Side-chain substitutions at the interface of an antibody Fv with ClpS

The binder covers a surface of helices and adjoining loops on ClpS, the ATP-dependent Clp protease adapter protein of Actinomycetota. All structures and binding effects described here are computed, and none is measured.

Target sequence: MLERKTDEAIDKPWVTVVWDDPVNLMSYVTFVLRKLFGYSTDKAKELMMQVHTEGKAVVSTGDRDKVEGDVRKLHAAGLWATMQRDS

Starting Fv: VH: EVQLVESGGGLVQPGGSLRLSCAASGYTISDRPMHWVRQAPGKGLEWVGMIVPLVDFTRFNPNFKDRFTISADTSKNTAYLQMNSLRAEDTAVYYCATSDVFTKSLDYWGQGTLVTVSS VL: DIQMTQSPSSLSASVGDRVTITCKSSQSLINKRNGKLAFAWYQQKPGKAPKLLIYWASRLQSGVPSRFSGSGSGTDFTLTISSLQPEDFATYYCQQSYLMRYTFGQGTKVEIK

In silico complex, binder last:
């Protein structure tokens, strides 16, 4: 008999959002996204341009603990970042 | 509580080298940017540069380009300022400071270490 | 590179006086996305490290007396001490942090008569 406690299994995924901050260099944002998340240069530039032109970009997804950690790393790198539920 | 303690200052001849240390306690240096700021006797504050230890990124005041380097050793919770080809005008008190990640302001400072470059 | 010019370079005032120090940046320091200014004021007493007074041009750092206030409009910034106290004898520095470059003003020395 299997009893599943699945509160985490019904949680909606979380997302990490990086916000535009004109006080940071665009090339620095690209560098941080590559270093923290392992994006290719082309993908990191795409996300950076989305931040610059649209004001924000989703840079990671995952459970609450993962996304909390990602936000802390972005803050430690001096970027504006938040977390929210995906929906 | 956050504390920063500079060390390694002293008397050095022109052309010499010196490495300053900034030992941090009360927080982990990979959590915040670290800065070096200097002040020559009777003069104002001058930003030397910064490191973001988490991603090993440095940025310098152009006046110090090619002579100074900034590094961090996260296992020792310590940042470093390596100064080469020192000149008399490098005589100053050298401070380390952290910046707040949201405000970008230098909210915690060490008490400084004196570097004297004497010909 | 952003230049920061403080005025005056020094001043003398009596206890109880209202003191105003100005700082001008060579370009706007406003973050147009959130309205915050990349600008701070520091106090430094002789033989001591600088102490953060005000961040975002107008917000008091914790533990700073309410007689200190700041304002700014992108390029022009003021620090006001509403009623000068003997412990306010110090040098005051403005500082910008725009585009990951930090620049201090040359300082304003405040002397108590």
């Amino acid at each position: 008999m299997l009893e599943r406690k699945t509160d985490e299994a019904i949680d909606k995924p979380w997302v990490t959002v990086v916000w535009d901050d004109p006080v940071n260099l665009m090339s620095y944002v690209t560098f941080v996204l590559r270093k923290l998340f392992g994006y290719s240069t082309d993908k990191a530039k795409e996300l950076m341009m989305q931040v610059h032109t649209e004001g924000k970009a989703v840079v990671s997804t995952g459970d609450r603990d993962k996304v909390e950690g990602d936000v802390r790393k972005l803050h430690a790198a001096g970027l504006w970042a938040t977390m929210q539920r995906d929906s | 509580e956050v504390q920063l303690v500079e060390s390694g200052g002293g008397l050095v001849q022109p052309g010499g080298s010196l490495r300053l240390s900034c030992a941090a306690s009360g927080y982990t240096i990979s959590d915040r940017p670290m800065h070096w700021v200097r002040q020559a006797p009777g003069k104002g504050l001058e930003w030397v540069g910064m490191i973001v230890p988490l991603v090993d990124f440095t940025r310098f005041n152009p006046n110090f380009k090619d002579r100074f380097t900034i590094s961090a050793d996260t296992s020792k919770n310590t940042a470093y300022l390596q100064m080469n080809s020192l000149r008399a005008e490098d005589t100053a008190v050298y401070y380390c400071a952290t910046s707040d990640v949201f405000t970008k302001s230098l909210d915690y400072w060490g008490q400084g270490t004196l570097v004297t470059v004497s010909s | 590179d952003i230049q920061m010019t403080q005025s005056p370079s020094s001043l003398s005032a009596s206890v109880g006086d209202r003191v105003t120090i100005t700082c001008k940046s060579s370009q706007s320091l406003i973050n147009k996305r959130n309205g915050k200014l990349a600008f701070a004021w520091y106090q430094q007493k002789p033989g001591k490290a600088p102490k953060l007074l005000i961040y975002w041009a107008s917000r008091l750092q914790s533990g700073v007396p309410s007689r200190f206030s700041g304002s700014g409009s992108g390029t022009d910034f003021t620090l006001t001490i509403s009623s000068l106290q003997p412990e306010d004898f110090a040098t005051y520095y403005c500082q910008q942090s725009y585009l990951m470059r930090y620049t201090f003003g040359q300082g304003t020395k405040v002397e108590i008569k």

Heavy- and light-chain residues carry the prefixes H: and L:, target residues carry none, and numbering is sequential along each chain. Initially, CDR-H2 lies against the helical residues Tyr28, Phe31, Lys35, Leu36, Lys73 and Ala77. CDR-H3 reaches Val23, His75, Gly78 and Trp80, while the light chain follows the loop from Asp20 to Leu25. Each round compares one substitution with the parent, the best design so far.

1. H:Val55→Asp alters a CDR-H2 residue that rests against Phe31, Lys35 and Leu36. For this variant, predicted binding deteriorates sharply. No reliable pose emerges, so new contacts cannot be assigned, but burying a carboxylate against a largely nonpolar patch is probably costly.

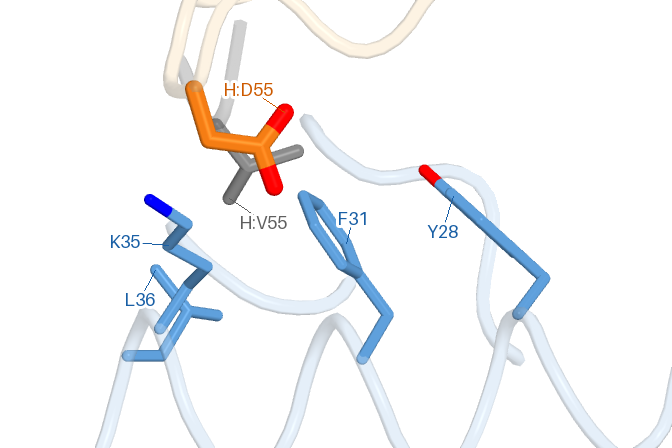
H:Val55→Asp is overlaid on the parent's pose beside Tyr28, Phe31, Lys35 and Leu36, with the old side chain gray, the new one orange and target residues blue. Only one of the repeated predictions is pictured each time, with dashes for its possible hydrogen bonds; only those that persist from model to model count as bonds in the text.

2. L:Ala38→Gly removes a methyl group from a CDR-L1 residue that grazes Val23. Were the binder to adopt it, the expected result would be a large improvement in binding, and the variant becomes the parent. Glycine remains marginal to Val23, and L:Asn31 loses its hydrogen bond to Asp21. The contacts do not explain the gain, although glycine may let the loop settle more comfortably.

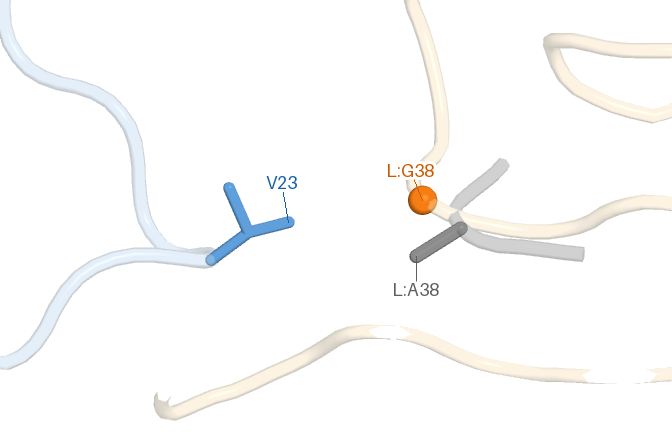
L:Ala38→Gly is shown beside Val23.

3. L:Ser97→Ala removes a hydroxyl in CDR-L3, also at the fringe of Val23. In silico, it should raise affinity, and it is carried forward. Alanine touches Val23 just as lightly, while L:Arg33 gains contact with Gly55. The benefit may therefore be indirect, arising from the arrangement of the light-chain loops.

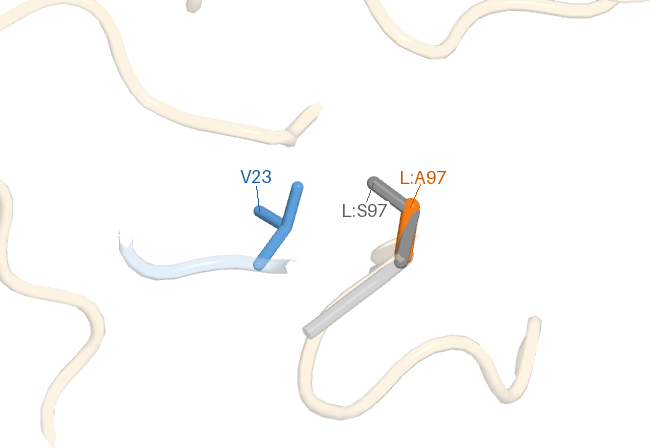
L:Ser97→Ala is shown beside Val23.

4. L:Ile30→Leu moves the branch point of a CDR-L1 side chain that brushes Pro22. For this variant, binding is predicted to deteriorate, so the parent stands. Leucine has no persistent target contact, and L:Tyr98 loses its packing against Val23, although L:Arg33 gains a salt bridge with Asp20. Isoleucine may help to position its neighbours.

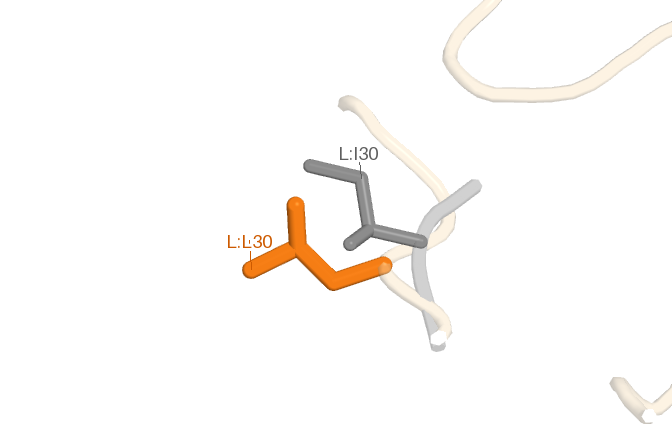
L:Ile30→Leu is shown with no target residue near enough to draw.

5. L:Leu99→Val shortens a CDR-L3 residue that lies against Leu25 and shares a backbone hydrogen bond with Val23. Were the binder to take it on, the predicted result would be a severe loss of binding. Valine only skims Pro22 and Val23. Although L:Asn31 regains its bond to Asp21, heavy-chain contacts with Ala76, Gly78 and Leu79 disappear. A shorter, β-branched residue probably cannot reach Leu25 while preserving the backbone pairing.

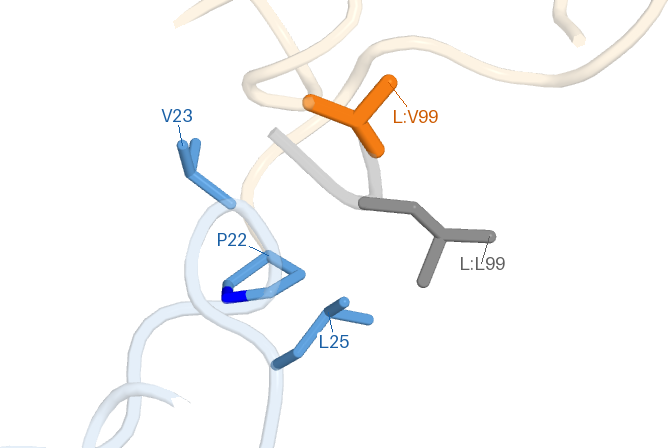
L:Leu99→Val is shown with Pro22, Val23 and Leu25.

6. H:Phe57→Glu replaces the CDR-H2 ring that sits against Tyr28 and Phe31. In silico, it should lower affinity greatly. The variant cannot be placed on the target with confidence, plausibly because a charged, flexible chain is a poor partner for these aromatic residues.

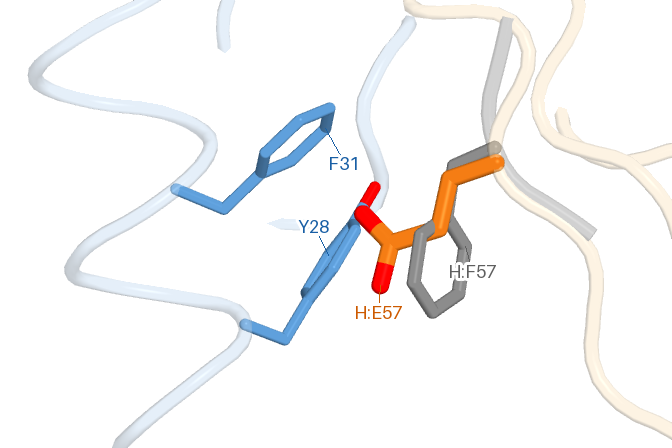
H:Phe57→Glu is overlaid on the parent's pose beside Tyr28 and Phe31.

7. H:Phe57→Val offers Tyr28 and Phe31 a small aliphatic group in place of the same ring. For this variant, modelled binding deteriorates markedly. Valine still touches both residues, and L:Arg33 gains packing and a salt bridge with Asp20. Nonpolar contact alone thus seems insufficient where phenylalanine supplies a broad aromatic face.

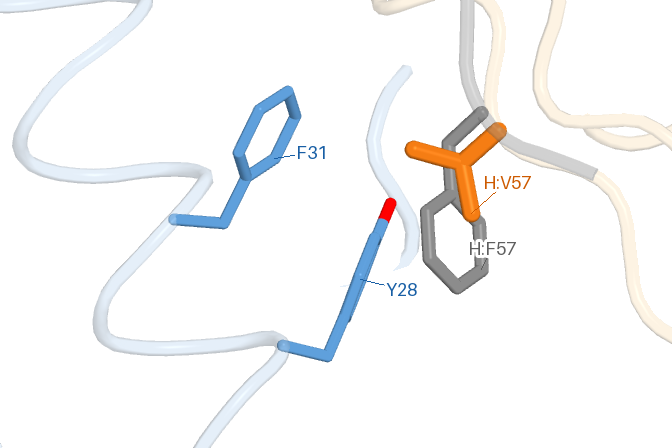
H:Phe57→Val is shown with Tyr28 and Phe31.

8. H:Val52→Gly deletes the CDR-H2 side chain that meets Ala77. Were the binder to adopt it, a large loss of binding would be expected. Glycine makes no lasting contact and the pose shifts: H:Leu54 leaves Lys73 and Ala76 for Lys35, H:Val55 leaves Phe31, and H:Asp56 meets Phe31 and forms a salt bridge with Lys35. Valine probably holds this loop in register.

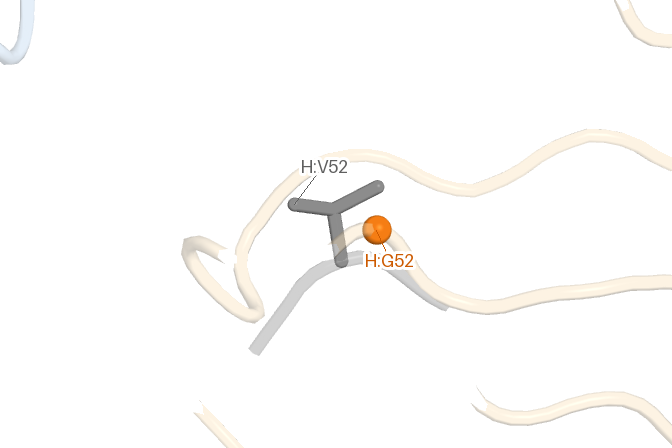
H:Val52→Gly is shown with the parent overlaid on the new pose and no target residue near enough to draw.

9. L:Tyr98→Ala removes a CDR-L3 ring that covers Pro22 and Val23. In silico, it should lower affinity. Alanine scarcely reaches either residue, though L:Ala97 now meets Val23 and L:Asn31 hydrogen-bonds to the Asp20 backbone. These additions apparently cannot replace the packing of an aromatic ring against proline.

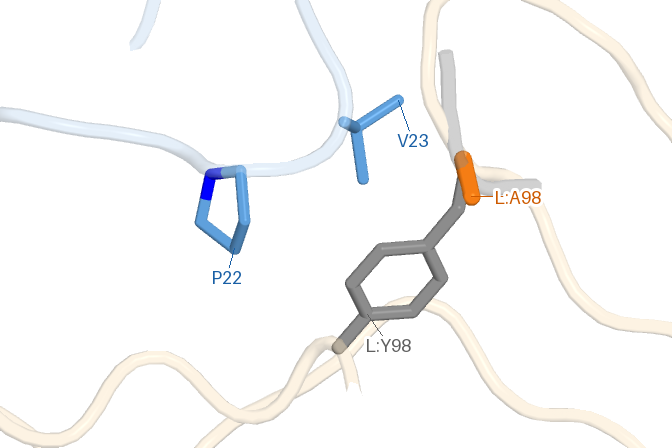
L:Tyr98→Ala is shown with Pro22 and Val23.

10. L:Leu99→Thr places a small polar residue where leucine contacts Leu25 and pairs with the Val23 backbone. For this variant, predicted binding deteriorates steeply. Threonine only grazes Val23, and heavy-chain contacts with Ala76, Gly78 and Leu79 are again lost, while L:Arg33 engages Asp20. The resemblance to valine implicates short, β-branched shape more than polarity.

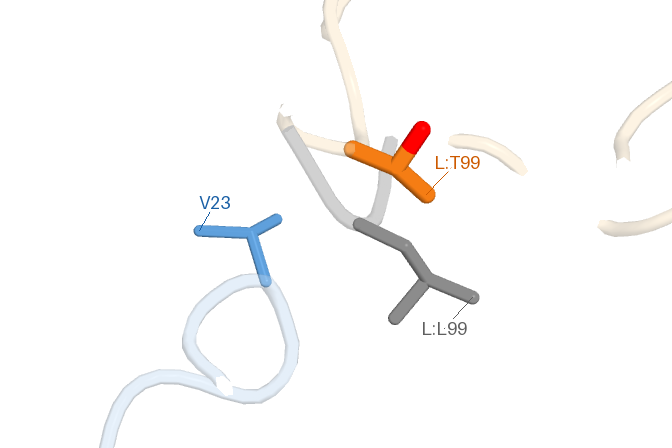
L:Leu99→Thr is shown beside Val23, with the parent overlaid on the new pose.

11. H:Leu54→Trp enlarges a CDR-H2 residue lying among Leu36, Lys73 and Ala76. Were the binder to take it on, the computed result would be a major loss of binding. No dependable pose is found; the indole is possibly too bulky for the space between these helical residues.

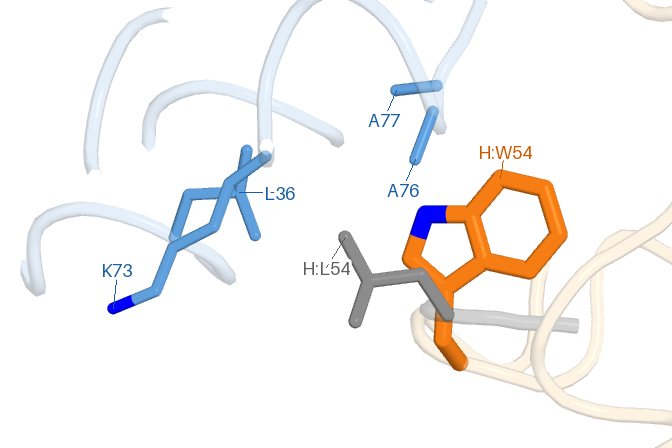
H:Leu54→Trp is shown with Leu36, Lys73, Ala76 and Ala77.

12. H:Lys104→Arg exchanges a CDR-H3 residue that forms a salt bridge with Asp21, touches Val23 and hydrogen-bonds to the Gly78 backbone. In silico, it should raise affinity, and the variant becomes the parent. Arginine keeps the Asp21 and Val23 interactions but not the bond to Gly78. Elsewhere, H:Val101 gains Trp80 and H:Leu54 loses Ala76. With charge unchanged, the benefit may reflect repacking of CDR-H3.

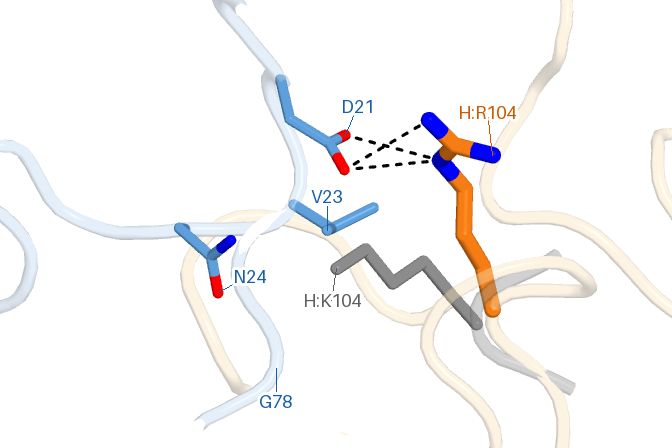
H:Lys104→Arg is shown with Asp21, Val23, Asn24 and Gly78.

13. H:Arg104→Tyr puts a neutral ring where arginine pairs with Asp21 and touches Val23. For this variant, predicted binding persists essentially unchanged, and the parent is retained. Tyrosine lies against Asp21, Pro22 and Val23, so the salt bridge appears dispensable.

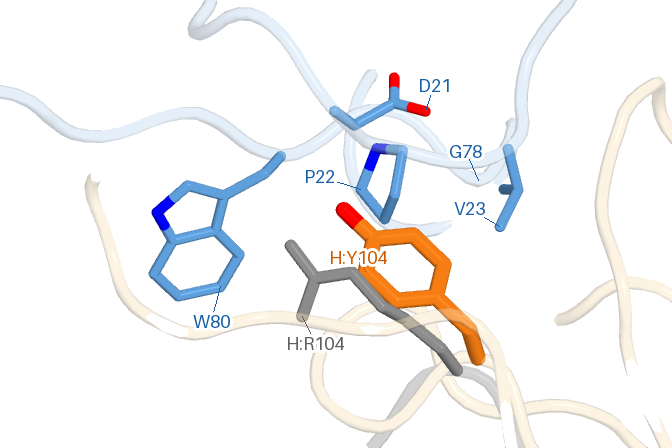
H:Arg104→Tyr is shown with Asp21, Pro22, Val23, Gly78 and Trp80.

14. H:Arg104→Asn replaces the same partner of Asp21 and Val23 with a short amide. Were the binder to adopt it, no appreciable change in binding would be expected, so arginine stays. Asparagine keeps only Val23, while L:Lys32 forms a salt bridge with Asp20, H:Leu54 regains Ala76 and L:Asn31 loses Pro22. The position seems tolerant, and its own contacts do not explain why lysine fares least well.

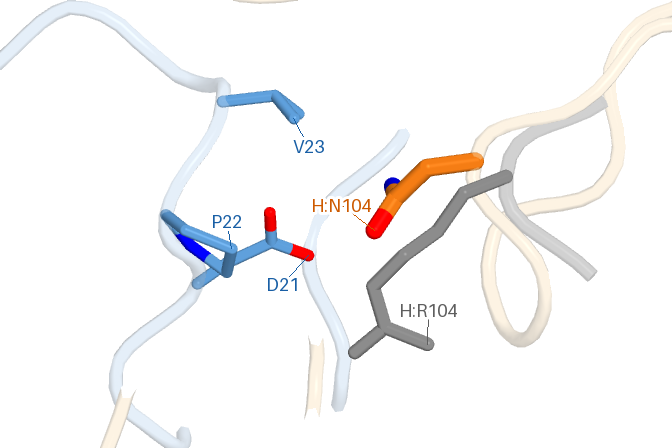
H:Arg104→Asn is shown with Asp21, Pro22 and Val23.

15. H:Pro33→Trp enlarges a CDR-H1 residue in faint contact with Ala76 and Gly78. In silico, it should lower affinity substantially. Tryptophan reaches Tyr28 and Ala77, but H:Val52 moves from Ala77 to Tyr28, H:Leu54 trades Leu36 for Ala76, and H:Val101 loses His75. The indole seems to win its contacts by displacing established ones.

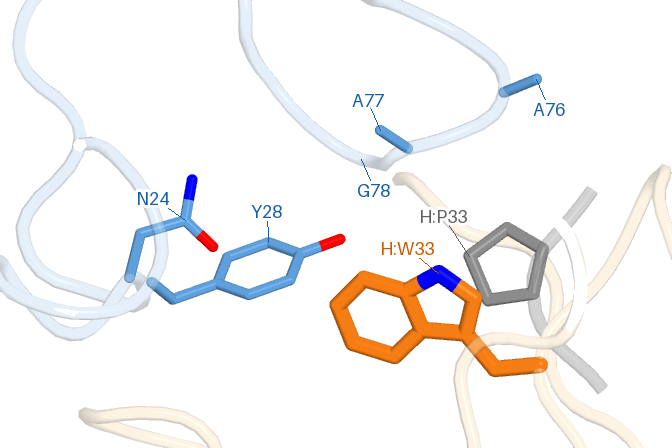
H:Pro33→Trp is shown with Asn24, Tyr28, Ala76, Ala77 and Gly78.

16. H:Val55→Trp puts an indole where valine meets Phe31, Lys35 and Leu36. For this variant, computed binding deteriorates severely. Tryptophan keeps these partners and adds Ala77, but despite further gains elsewhere, H:Leu54 loses Leu36 and H:Val101 loses Trp80. Taken with the aspartate result, this suggests a site suited to a compact, nonpolar residue.

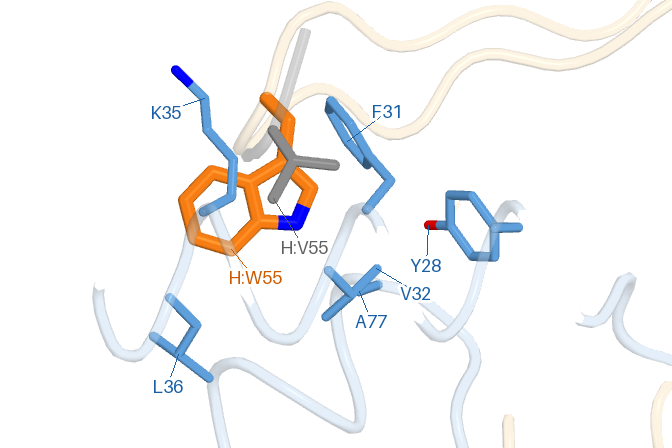
H:Val55→Trp is shown with Tyr28, Phe31, Val32, Lys35, Leu36 and Ala77.

17. H:Ser30→Phe adds a ring at a CDR-H1 position that just reaches Ala76. Were the binder to take it on, the predicted result would be a loss of binding. Phenylalanine is equally peripheral to Ala76, and the contacts leave the decline unexplained.

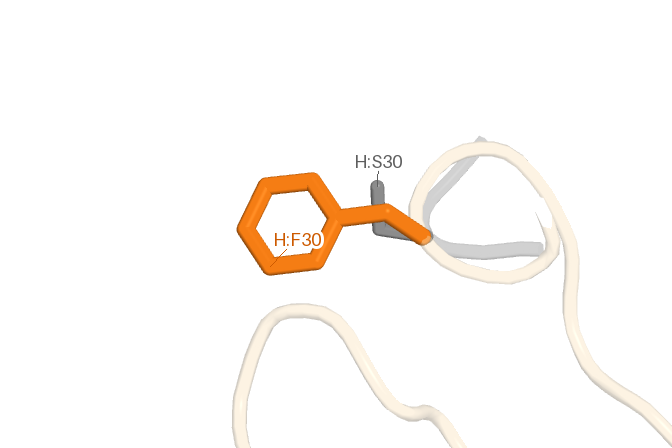
H:Ser30→Phe is shown with no target residue near enough to draw.

18. H:Phe57→Ile replaces the ring facing Tyr28 and Phe31 with a branched aliphatic chain. In silico, it should lower affinity sharply. Isoleucine, like valine, retains both contacts, which strengthens the inference that the ring's size and flat shape matter.

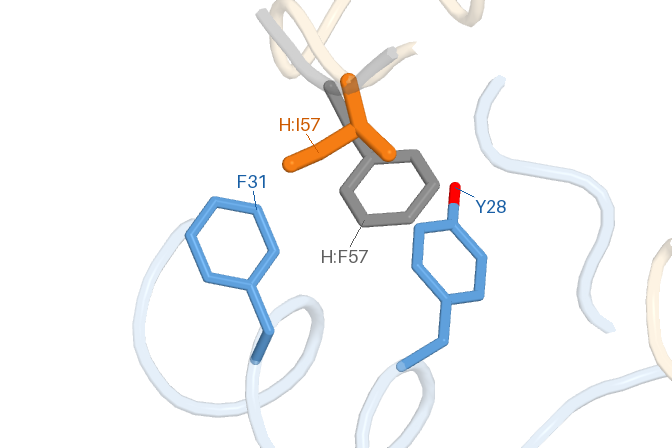
H:Phe57→Ile is shown with Tyr28 and Phe31.

The best design is that of round 12, combining L:Ala38→Gly, L:Ser97→Ala and H:Lys104→Arg. Its interface is modelled with confidence, and it is predicted to bind far better than the starting Fv.

Final Fv: VH: EVQLVESGGGLVQPGGSLRLSCAASGYTISDRPMHWVRQAPGKGLEWVGMIVPLVDFTRFNPNFKDRFTISADTSKNTAYLQMNSLRAEDTAVYYCATSDVFTRSLDYWGQGTLVTVSS VL: DIQMTQSPSSLSASVGDRVTITCKSSQSLINKRNGKLGFAWYQQKPGKAPKLLIYWASRLQSGVPSRFSGSGSGTDFTLTISSLQPEDFATYYCQQAYLMRYTFGQGTKVEIK

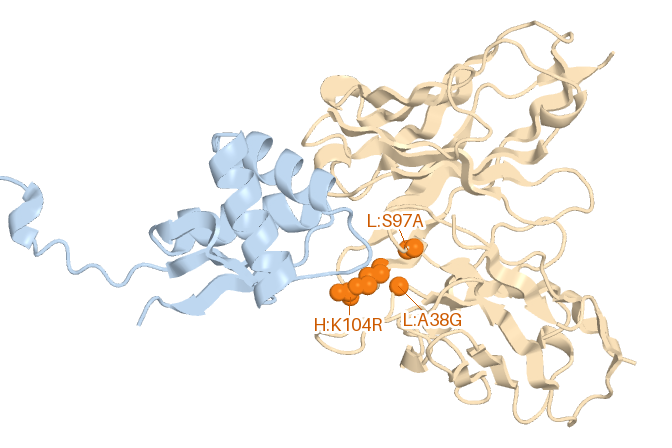
The final complex is shown with ClpS pale blue, the Fv pale orange and the substituted side chains as orange spheres.

Against the helices of ClpS, the predictions favour a closely fitted, nonpolar CDR-H2: an aromatic ring at H:57 for Tyr28 and Phe31, compact valines at H:52 and H:55, and leucine at H:54. Along the target loop, they favour tyrosine at L:98 over Pro22, and leucine at L:99, which reaches Leu25 while its backbone, like that of L:Met100, pairs with Val23. Small residues are preferred at the edge of Val23, namely glycine at L:38 and alanine at L:97, whereas H:104 accepts arginine, tyrosine or asparagine. The predictions disfavour acidic residues at H:55 and H:57, short β-branched residues at L:99, trimming of H:52, H:57 or L:98, and bulky aromatics at H:30, H:33, H:54 or H:55. Preserving the existing packing is expected to count for more than adding a salt bridge to Asp20.